Side-chain changes in an antibody Fv against a bacterial nucleotidyl transferase domain

The starting design was an antibody Fv modelled against a bacterial polymerase nucleotidyl transferase domain-containing protein, where it sat across a largely acidic patch of helices and loops. All structures and binding effects here were computed rather than measured, so they may be mistaken.

Target: MTKEYILDFLKNNKQLLKEKYNVTKIGLFGSYARDEANEGSDIDLIIETSKKDFFLKSDLKDFLENTFDSKIDIGYLDSIREFYKRRIEKEILYV

Starting design: VH: EVTLKESGPALVKPTQTLTLTCTFSGFSAPLSRVGAGWIRQPPGKALEWLANIKRKDKKYYNPSLKNRLTISKDTSKNQVVLTMTNMDPVDTATYYCARILPRAFSVWGQGTMVTVSS VL: DIQMTQSPSSLSASVGDRVTITCLASEDINNILAWYQQKPGKAPKLLIYAAKYLQSGVPSRFSGSGSGTDYTLTISSLQPEDFATYYCQQGNNYLYTFGGGTKVEIK

Predicted structure:
């Protein structure tokens, strides 16, 4: 599975992500964004939402895990420690 | 890399239950992170999907065979087990296990030939 | 149940030929289609997933295209190692179905 496949799926479903999960911005980071992923690698995502909602974020995680048959890690950029935030901002690929 | 190996009987009598085990080995991608499935192929014929078990234990079965099939896994042993009841000579086939990629099969075992005859 | 109609069932071709194989789904499968190569006595090998994405280690002469119900595998310049049987497989509804296969033979 390539980062192109992941990014294309997210791009083609931006309206669904906004309407169903309140997602206003979504990006890929981590091993997939660096072209270092292998089979079984997590898919690491950063989101911005119009309203933070624990249940919608959990539902989004389940939807994407079922879609990609992979573990999905979803975070908010503003909830990440400043040190890690700078590293993630350098590699993140927004759609 | 992950390797998969099917094990089970080469010969089964009609009406008996077939039990096949798929053992995952290799450096990464254990069954706690990746699902698996079973596919069969009668001699000289097309591939037929049987069942999948996803990493969170969600199970899907071929609707034409679902009353005869059971899939389970033991993540601690990296094993997936398929059971198929009421075997018939038409079930003679090579049985493959495979690792799930998003709605496809990325890595296949070598397959095991199962013959059903009296 | 989503049916996959694969055509042709067989074809003969020469090294260097451009080969196309078609799969028709009984309903829209949202690009959730894979292509496999199988040589005699061997397990299938994944070539293409999600209609157009090349699996790691697969030569770039293989490509996938299509959308909706109509999908195509193309081999741009057939090589001696490409003589095999090819299968499509849909996974849109998590209840997978394979096409009937296409045998590619040397002319």
């Amino acid at each position: 599975m390539t980062k192109e496949y992941i990014l294309d799926f997210l791009k083609n479903n931006k309206q669904l992500l906004k309407e169903k999960y309140n997602v206003t911005k979504i990006g890929l980071f981590g091993s997939y964004a660096r072209d270092e992923a292998n089979e079984g690698s997590d898919i690491d995502l950063i989101i911005e939402t119009s309203k933070k909602d624990f249940f919608l974020k959990s539902d989004l995680k389940d939807f994407l895990e079922n879609t990609f048959d992979s573990k999905i890690d979803i975070g908010y950029l503003d909830s990440i420690r400043e040190f890690y935030k700078r590293r993630i901002e350098k590699e993140i690929l927004y759609v | 890399e992950v390797t998969l190996k099917e094990s089970g009987p080469a010969l089964v009598k009609p009406t008996q239950t077939l039990t096949l085990t798929c053992t995952f080995s290799g450096f990464s991608a254990p069954l706690s992170r990746v699902g698996a499935g079973w596919i069969r192929q009668p001699p000289g014929k097309a591939l037929e999907w049987l069942a999948n078990i996803k990493r969170k234990d969600k199970k899907y079965y071929n609707p034409s065979l679902k009353n005869r099939l059971t899939i389970s896994k033991d993540t601690s042993k990296n094993q997936v087990v398929l059971t198929m009841t009421n075997m018939d000579p038409v079930d003679t086939a090579t049985y493959y296990c495979a690792r799930i990629l998003p709605r496809a099969f990325s890595v296949w075992g070598q397959g095991t030939m199962v013959t059903v005859s009296s | 149940d989503i049916q996959m109609t694969q055509s042709p069932s067989s074809l003969s071709a020469s090294v260097g030929d451009r080969v196309t194989i078609t799969c028709l789904a009984s309903e829209d499968i949202n690009n959730i289609l894979a292509w496999y190569q199988q040589k005699p006595g061997k397990a299938p090998k994944l070539l293409i997933y999600a209609a157009k994405y090349l699996q790691s280690g697969v030569p770039s002469r293989f490509s996938g295209s299509g959308s909706g119900t109509d999908y195509t595998l193309t081999i741009s310049s057939l090589q001696p190692e490409d003589f095999a049987t090819y299968y499509c497989q849909q996974g849109n509804n998590y209840l997978y179905t394979f096409g009937g296969g296409t045998k590619v033979e040397i002319k």

Numbering is sequential along each chain. Binder residues carry VH or VL, and unprefixed residues are the target's. Basic side chains in CDR-H2 faced Asp62, Glu65 and Asp69, while CDR-H3 reached Met1, Tyr5, Glu39, Phe68 and Asp69. VL Tyr49, VL Ala50 and VL Tyr53 lay against the N-terminal helix.

Trial 1 was VH Pro102→Ala, at a CDR-H3 proline resting against Met1, Tyr5 and Phe68. The predicted effect on binding was an improvement, making this the current lead. The alanine's backbone hydrogen-bonded to Asp69 and the Phe68 backbone. Proline lacks an amide hydrogen, so a small residue that has one probably allowed better main-chain pairing.

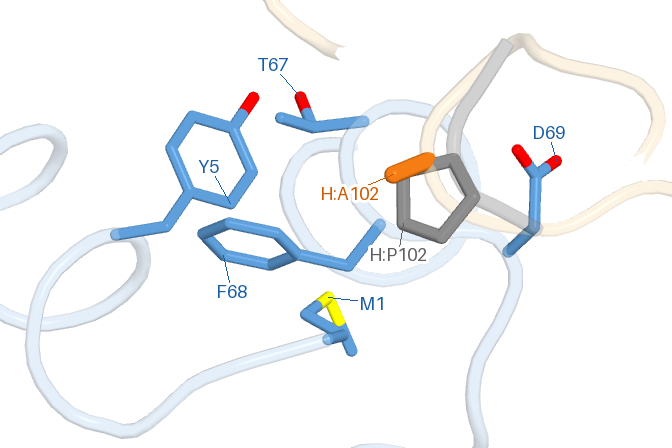
VH Pro102→Ala near Met1, Tyr5, Phe68 and Asp69, with the old side chain gray, the new one orange and target residues blue. In every panel, a dashed line is a polar contact in that particular model; only those that persist from model to model count as bonds in the text.

Trial 2 combined VL Ala50→Ser and VL Tyr94→Phe, which had touched Tyr5 and Asn66 respectively. The variant's predicted affinity decreased. The serine added a hydrogen bond to Tyr5 and the phenylalanine stayed against Asn66, so the contacts did not explain the loss.

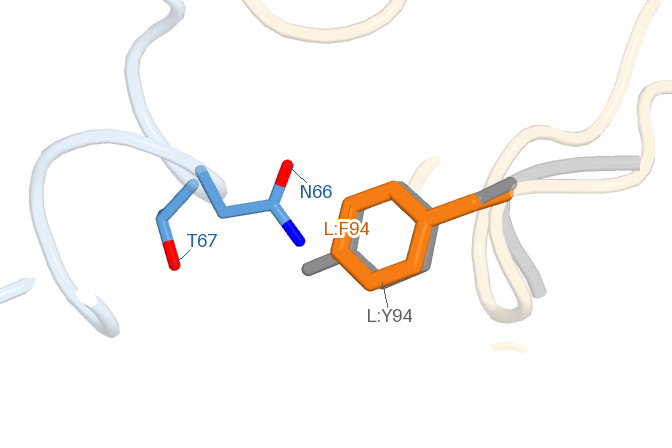
VL Tyr94→Phe beside Asn66 and Thr67.

Trial 3, VH Ala102→Val, enlarged the residue whose backbone bonded to Phe68 and Asp69. Computed affinity turned out lower than the current lead's. Valine touched Met1, Tyr5 and Phe68, as proline had, and kept the Asp69 bond but lost the one to Phe68. Its branched side chain may have held the backbones apart.

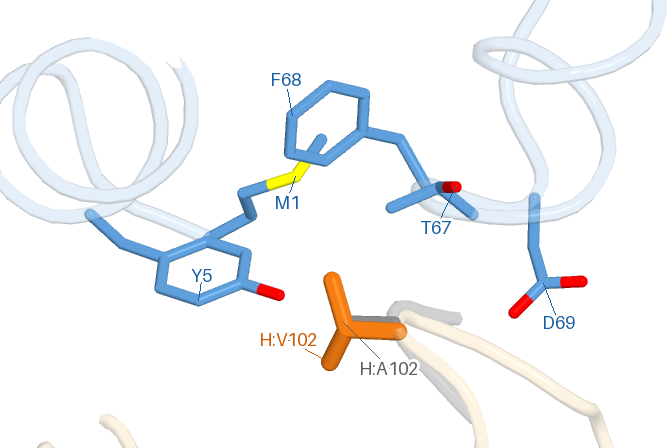
VH Ala102→Val among Met1, Tyr5, Phe68 and Asp69.

Trial 4 made two CDR-H3 changes: VH Arg99→His, where arginine had a salt bridge and hydrogen bond to Glu39, and VH Leu101→Phe, next to Met1. Afterward, the expected affinity was lower. Histidine made no lasting contact, phenylalanine stayed on Met1, and VH Ala102 lost its bond to Phe68. Releasing Glu39 or disturbing the loop could each have been responsible.

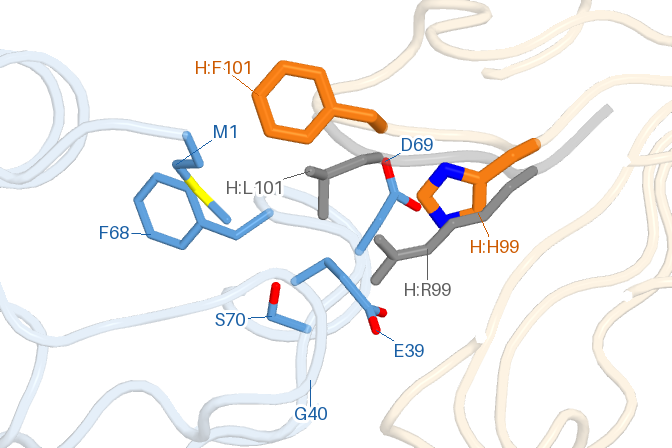
VH Arg99→His and VH Leu101→Phe near Met1, Glu39 and Phe68.

Trial 5, VH Arg55→Pro, replaced a CDR-H2 residue that paired with Glu65 and lay along Ser70 and Lys71. The modelled effect on binding was neutral, and the current lead stayed. Proline had no stable contact, while VH Ser28 gained a hydrogen bond to the Gly40 backbone. The salt bridge appeared dispensable, unless that new bond compensated.

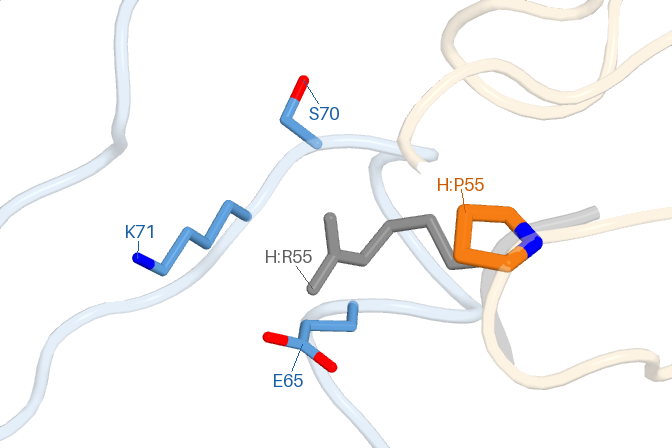
VH Arg55→Pro facing Glu65, Ser70 and Lys71.

Trial 6 paired VH Arg99→Thr, at the Glu39 contact, with VL Tyr53→Val, where the CDR-L2 tyrosine covered Glu4 and Tyr5 and hydrogen-bonded to Asp8. The variant's predicted affinity decreased sharply. It could not be placed reliably on the target, leaving no new contacts to interpret. Removing two separate footholds may have been too much.

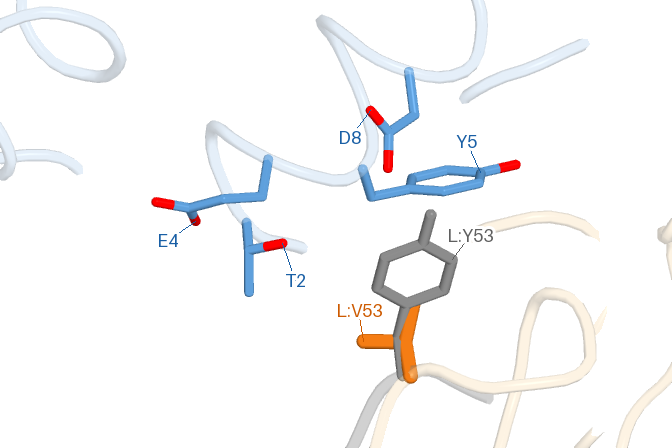
VL Tyr53→Val with Glu4, Tyr5 and Asp8.

Trial 7 changed that same tyrosine, VL Tyr53→Leu, along with VH Ser28→His, at a CDR-H1 serine that only grazed Asn38 and Gly40. Computed affinity turned out much lower. The Fv shifted, with histidine against Glu39 and leucine touching Asp8 without a hydrogen bond, and VH Lys56 lost its salt bridge to Asp62. Both variants lacking the tyrosine fared badly, suggesting it mattered, though neither isolated it.

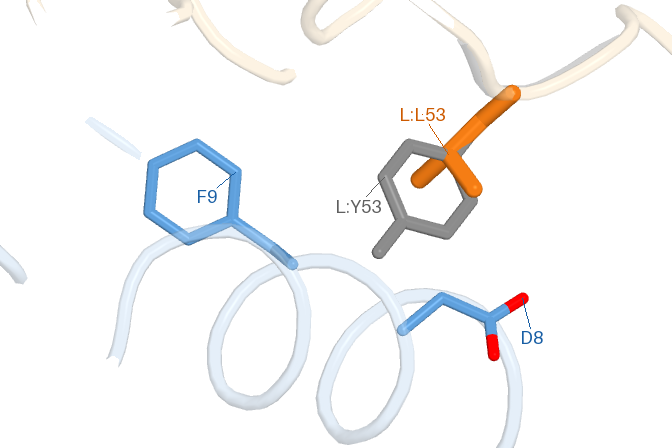
VL Tyr53→Leu near Asp8 and Phe9, with the earlier binder overlaid on the variant's pose.

Trial 8 combined VH Arg33→Asn and VH Arg55→Leu. The arginines had formed salt bridges with Asp42 and Glu65 respectively, and both touched Lys71. Afterward, predicted affinity was much higher, and both changes entered the current lead. Asparagine stayed against Lys71, leucine spread over Glu65, Asp69, Ser70 and Lys71, and VH Ala29 reached Gly40. Better packing and less positive charge around Lys71 were plausible reasons, but the credit could not be divided.

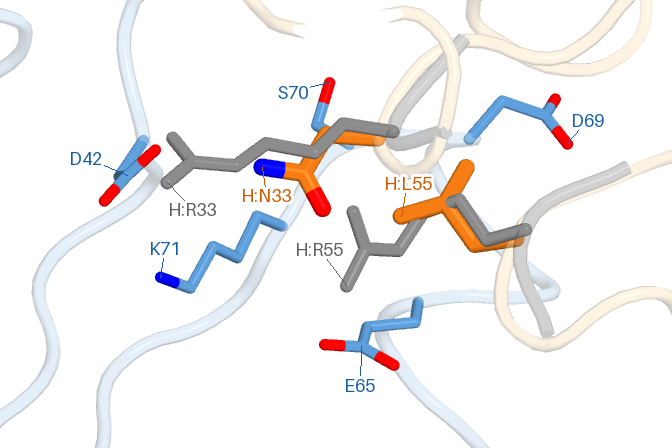
VH Arg33→Asn and VH Arg55→Leu around Asp42, Glu65, Asp69 and Lys71.

Trial 9 introduced VH Leu101→Phe and VL Ala50→Phe, where the old residues touched Met1 and Tyr5 respectively. The predicted effect on binding was a large reduction. Each ring kept its predecessor's partner, but VH Asn33 came off Lys71 and VH Lys54 no longer leaned on Asn66. The added bulk may have nudged the Fv out of its fit.

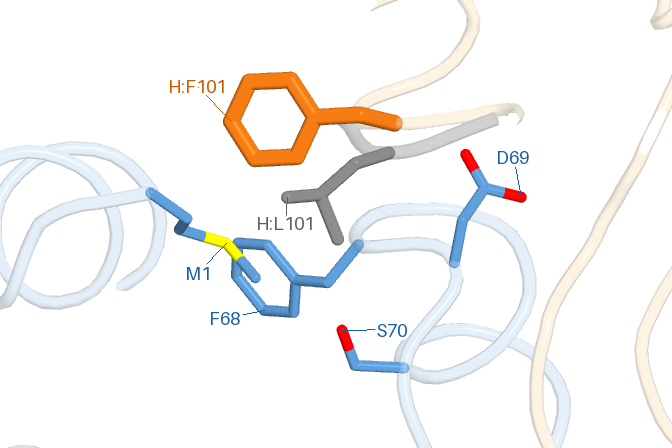
VH Leu101→Phe beside Met1, Phe68, Asp69 and Ser70.

Trial 10 added two charges, VH Asn33→Asp at the Lys71 contact and VH Leu101→Lys at the Met1 contact. The variant's modelled affinity was roughly maintained, and neither change was kept. Lysine still touched Met1 and hydrogen-bonded to Ser70 and the Glu39 backbone, while aspartate hardly reached Lys71. The cost of stripping water from a charged group may have offset the new bonds.

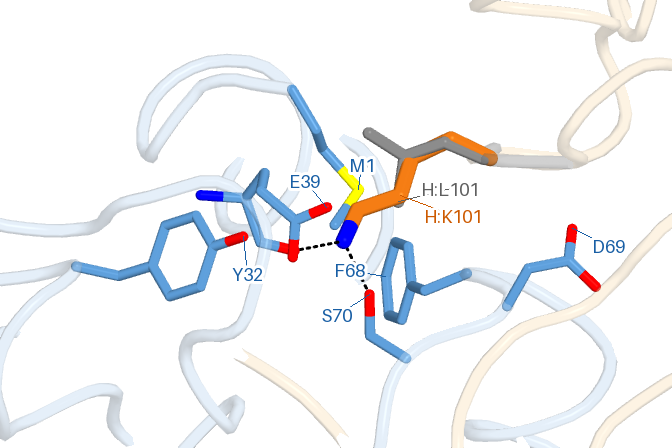
VH Leu101→Lys near Met1, Glu39 and Ser70.

Trial 11 was VH Lys54→Ala with VH Lys58→Asn in CDR-H2. The first lysine had a salt bridge to Asp69 and hydrogen bonds to Asn66, while the second merely brushed Asp62 and Asn66. Expected affinity turned out lower. Neither replacement held on to the target, and VH Tyr60 lost its hydrogen bond to Asn66. Removing the more engaged VH Lys54 was the likelier cause.

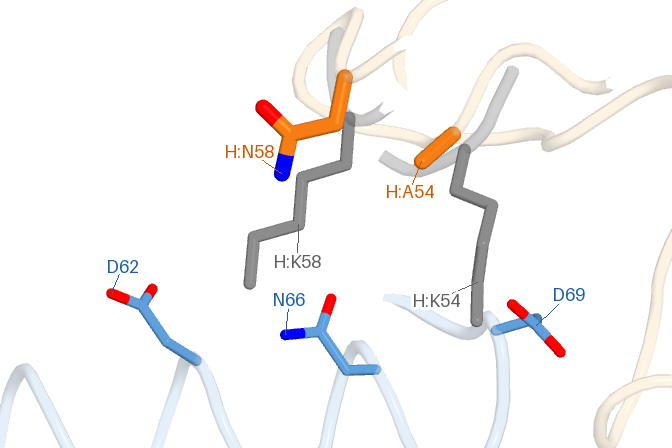
VH Lys54→Ala and VH Lys58→Asn facing Asp62, Asn66 and Asp69.

Trial 12 repeated VH Leu101→Lys beside Met1, now with VL Gln55→Glu, at a CDR-L2 position without a regular target partner. Afterward, computed affinity was about the same, and the current lead stood. Lysine again touched Met1 and bonded to the Glu39 backbone, glutamate stayed unengaged, and VL Tyr49 gained a bond to Thr2. Once more, extra hydrogen bonds brought no evident benefit.

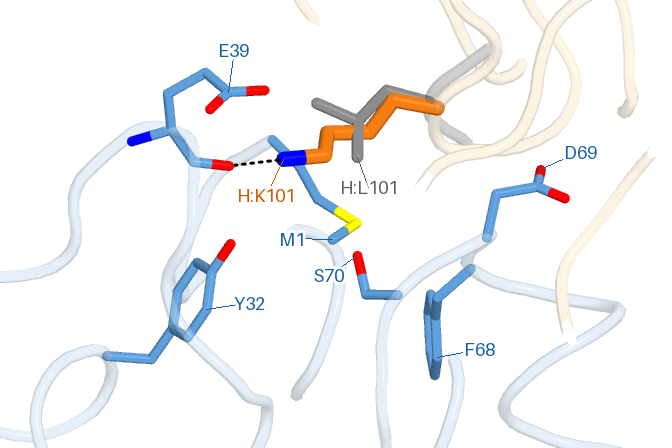
VH Leu101→Lys with Met1, Tyr32, Glu39 and Phe68.

Trial 13 combined VH Arg99→Leu, giving up the salt bridge and hydrogen bond to Glu39, with VL Ile32→Phe, at a CDR-L1 residue that skimmed Tyr5. The predicted effect on binding was an improvement, and both joined the current lead. Leucine lay against Glu39 and phenylalanine reached Thr67. VH Phe27 settled on Gly40, and VH Arg103 bonded to the Asn66 backbone while VH Lys54 let go of Asn66. New packing from either change, or both, apparently outweighed the lost polar contacts.

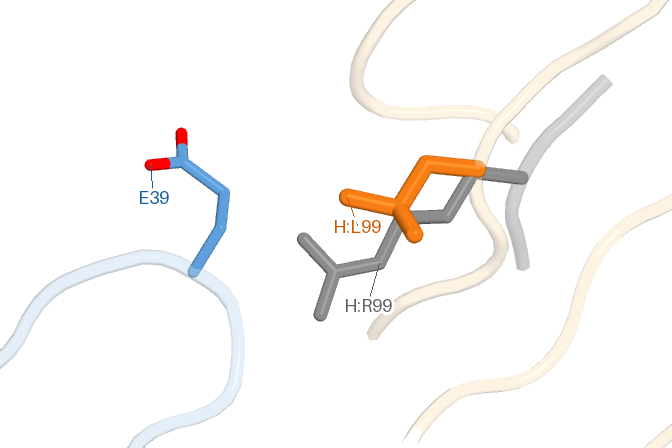
VH Arg99→Leu beside Glu39.

Trial 14 paired VH Ala29→Ser, next to Gly40, with VH Ala102→Pro, at the backbone link to Phe68. The variant's predicted affinity decreased steeply. Serine hydrogen-bonded to the Gly40 backbone, but proline traded the Phe68 bond for side-chain contact with Met1, Tyr5 and Phe68, and VL Phe32 left Thr67. Given trial 1, proline was the probable culprit.

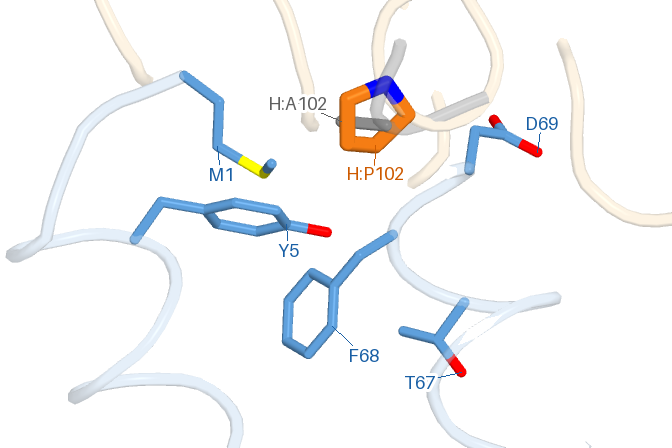
VH Ala102→Pro among Met1, Tyr5, Thr67 and Phe68.

Trial 15 made VH Phe27→Ser, where the ring covered Glu39 and Gly40, and VH Leu55→Asp, where leucine lay along Asp69, Ser70 and Lys71. Computed affinity turned out far lower. No trustworthy bound arrangement emerged, so any explanation is tentative, but two nonpolar contacts were removed and the aspartate may have been repelled by Glu65 and Asp69.

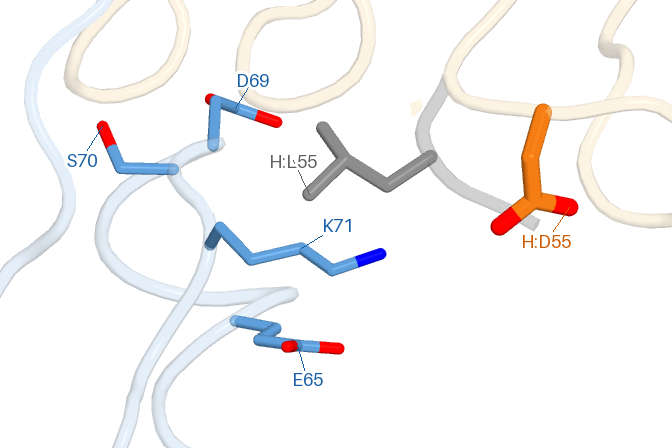
VH Leu55→Asp with Glu65, Asp69, Ser70 and Lys71.

Trial 16, VH Lys58→Arg, altered a residue in only glancing contact with Asn66. Afterward, modelled affinity was essentially the same, and the change was not carried forward. Arginine found no steady partner, consistent with a position at the rim of the interface.

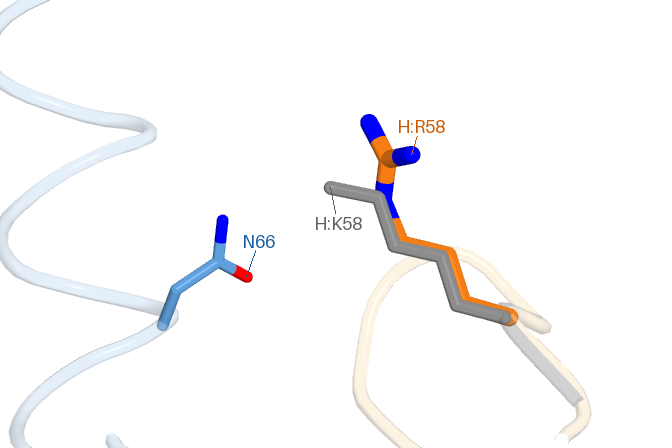
VH Lys58→Arg near Asn66.

Trial 17 combined VH Ala102→Phe, at the Phe68 backbone link, with VH Arg103→Gln, where arginine hydrogen-bonded to Asn66 and Asp69. The predicted effect on binding was a reduction. Phenylalanine kept the link and touched Thr2, Tyr5, Ile6 and Phe68, while glutamine bonded to Asn66, Thr67 and Asp69. However, VH Leu101 and VL Tyr49 both lost Met1. The ring may have crowded the target's N-terminus, or losing a positive charge near this acidic surface may have hurt.

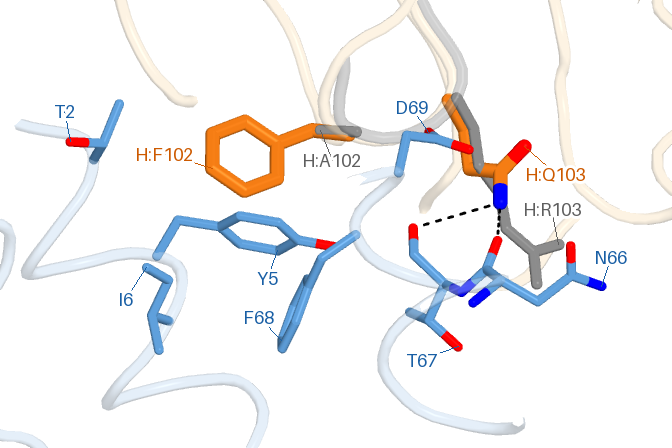
VH Ala102→Phe and VH Arg103→Gln near Tyr5, Ile6, Asn66, Phe68 and Asp69.

The best design overall came from trial 13 and carried VH Arg33→Asn, VH Arg55→Leu, VH Arg99→Leu, VH Pro102→Ala and VL Ile32→Phe. Its predicted binding was far better than the starting design's, and its interface was modelled with confidence.

Best design: VH: EVTLKESGPALVKPTQTLTLTCTFSGFSAPLSNVGAGWIRQPPGKALEWLANIKLKDKKYYNPSLKNRLTISKDTSKNQVVLTMTNMDPVDTATYYCALILARAFSVWGQGTMVTVSS VL: DIQMTQSPSSLSASVGDRVTITCLASEDINNFLAWYQQKPGKAPKLLIYAAKYLQSGVPSRFSGSGSGTDYTLTISSLQPEDFATYYCQQGNNYLYTFGGGTKVEIK

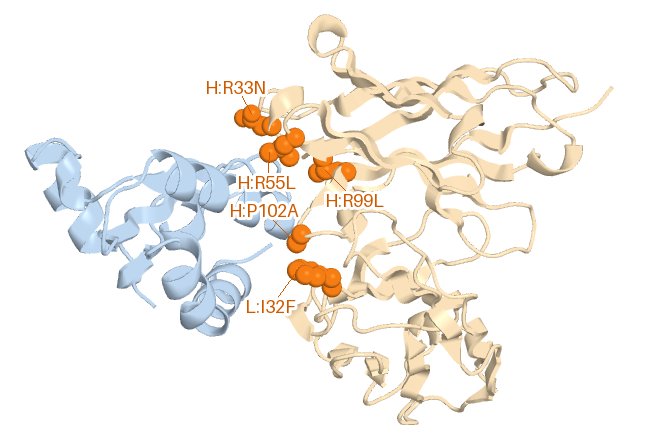
The whole complex, with the target pale blue, the binder pale orange and side chains that differ from the start as orange spheres.

For this target, the predictions favored a CDR-H3 whose backbone could bond to Phe68 and Asp69. The clearest preference was for a small residue at VH 102, where alanine beat both proline and valine in single changes. They also favored leucine at VH 55 along Asp69 to Lys71, leucine at VH 99 against Glu39, phenylalanine at VL 32 against Thr67 and asparagine over arginine at VH 33, although these changes came in pairs.

Paired changes also pointed toward keeping VL Tyr53 and a small VL Ala50 on the N-terminal helix, VH Phe27 over Glu39 and Gly40, and a positive VH Lys54 at Asp69. VH Lys56 and VL Tyr49 contacted the target too but were never varied. The predictions went against variants with extra bulk at VH 102, phenylalanine at VH 101 or aspartate at VH 55. Acidic as the site was, they favored a close backbone fit and well-placed nonpolar side chains over keeping every salt bridge.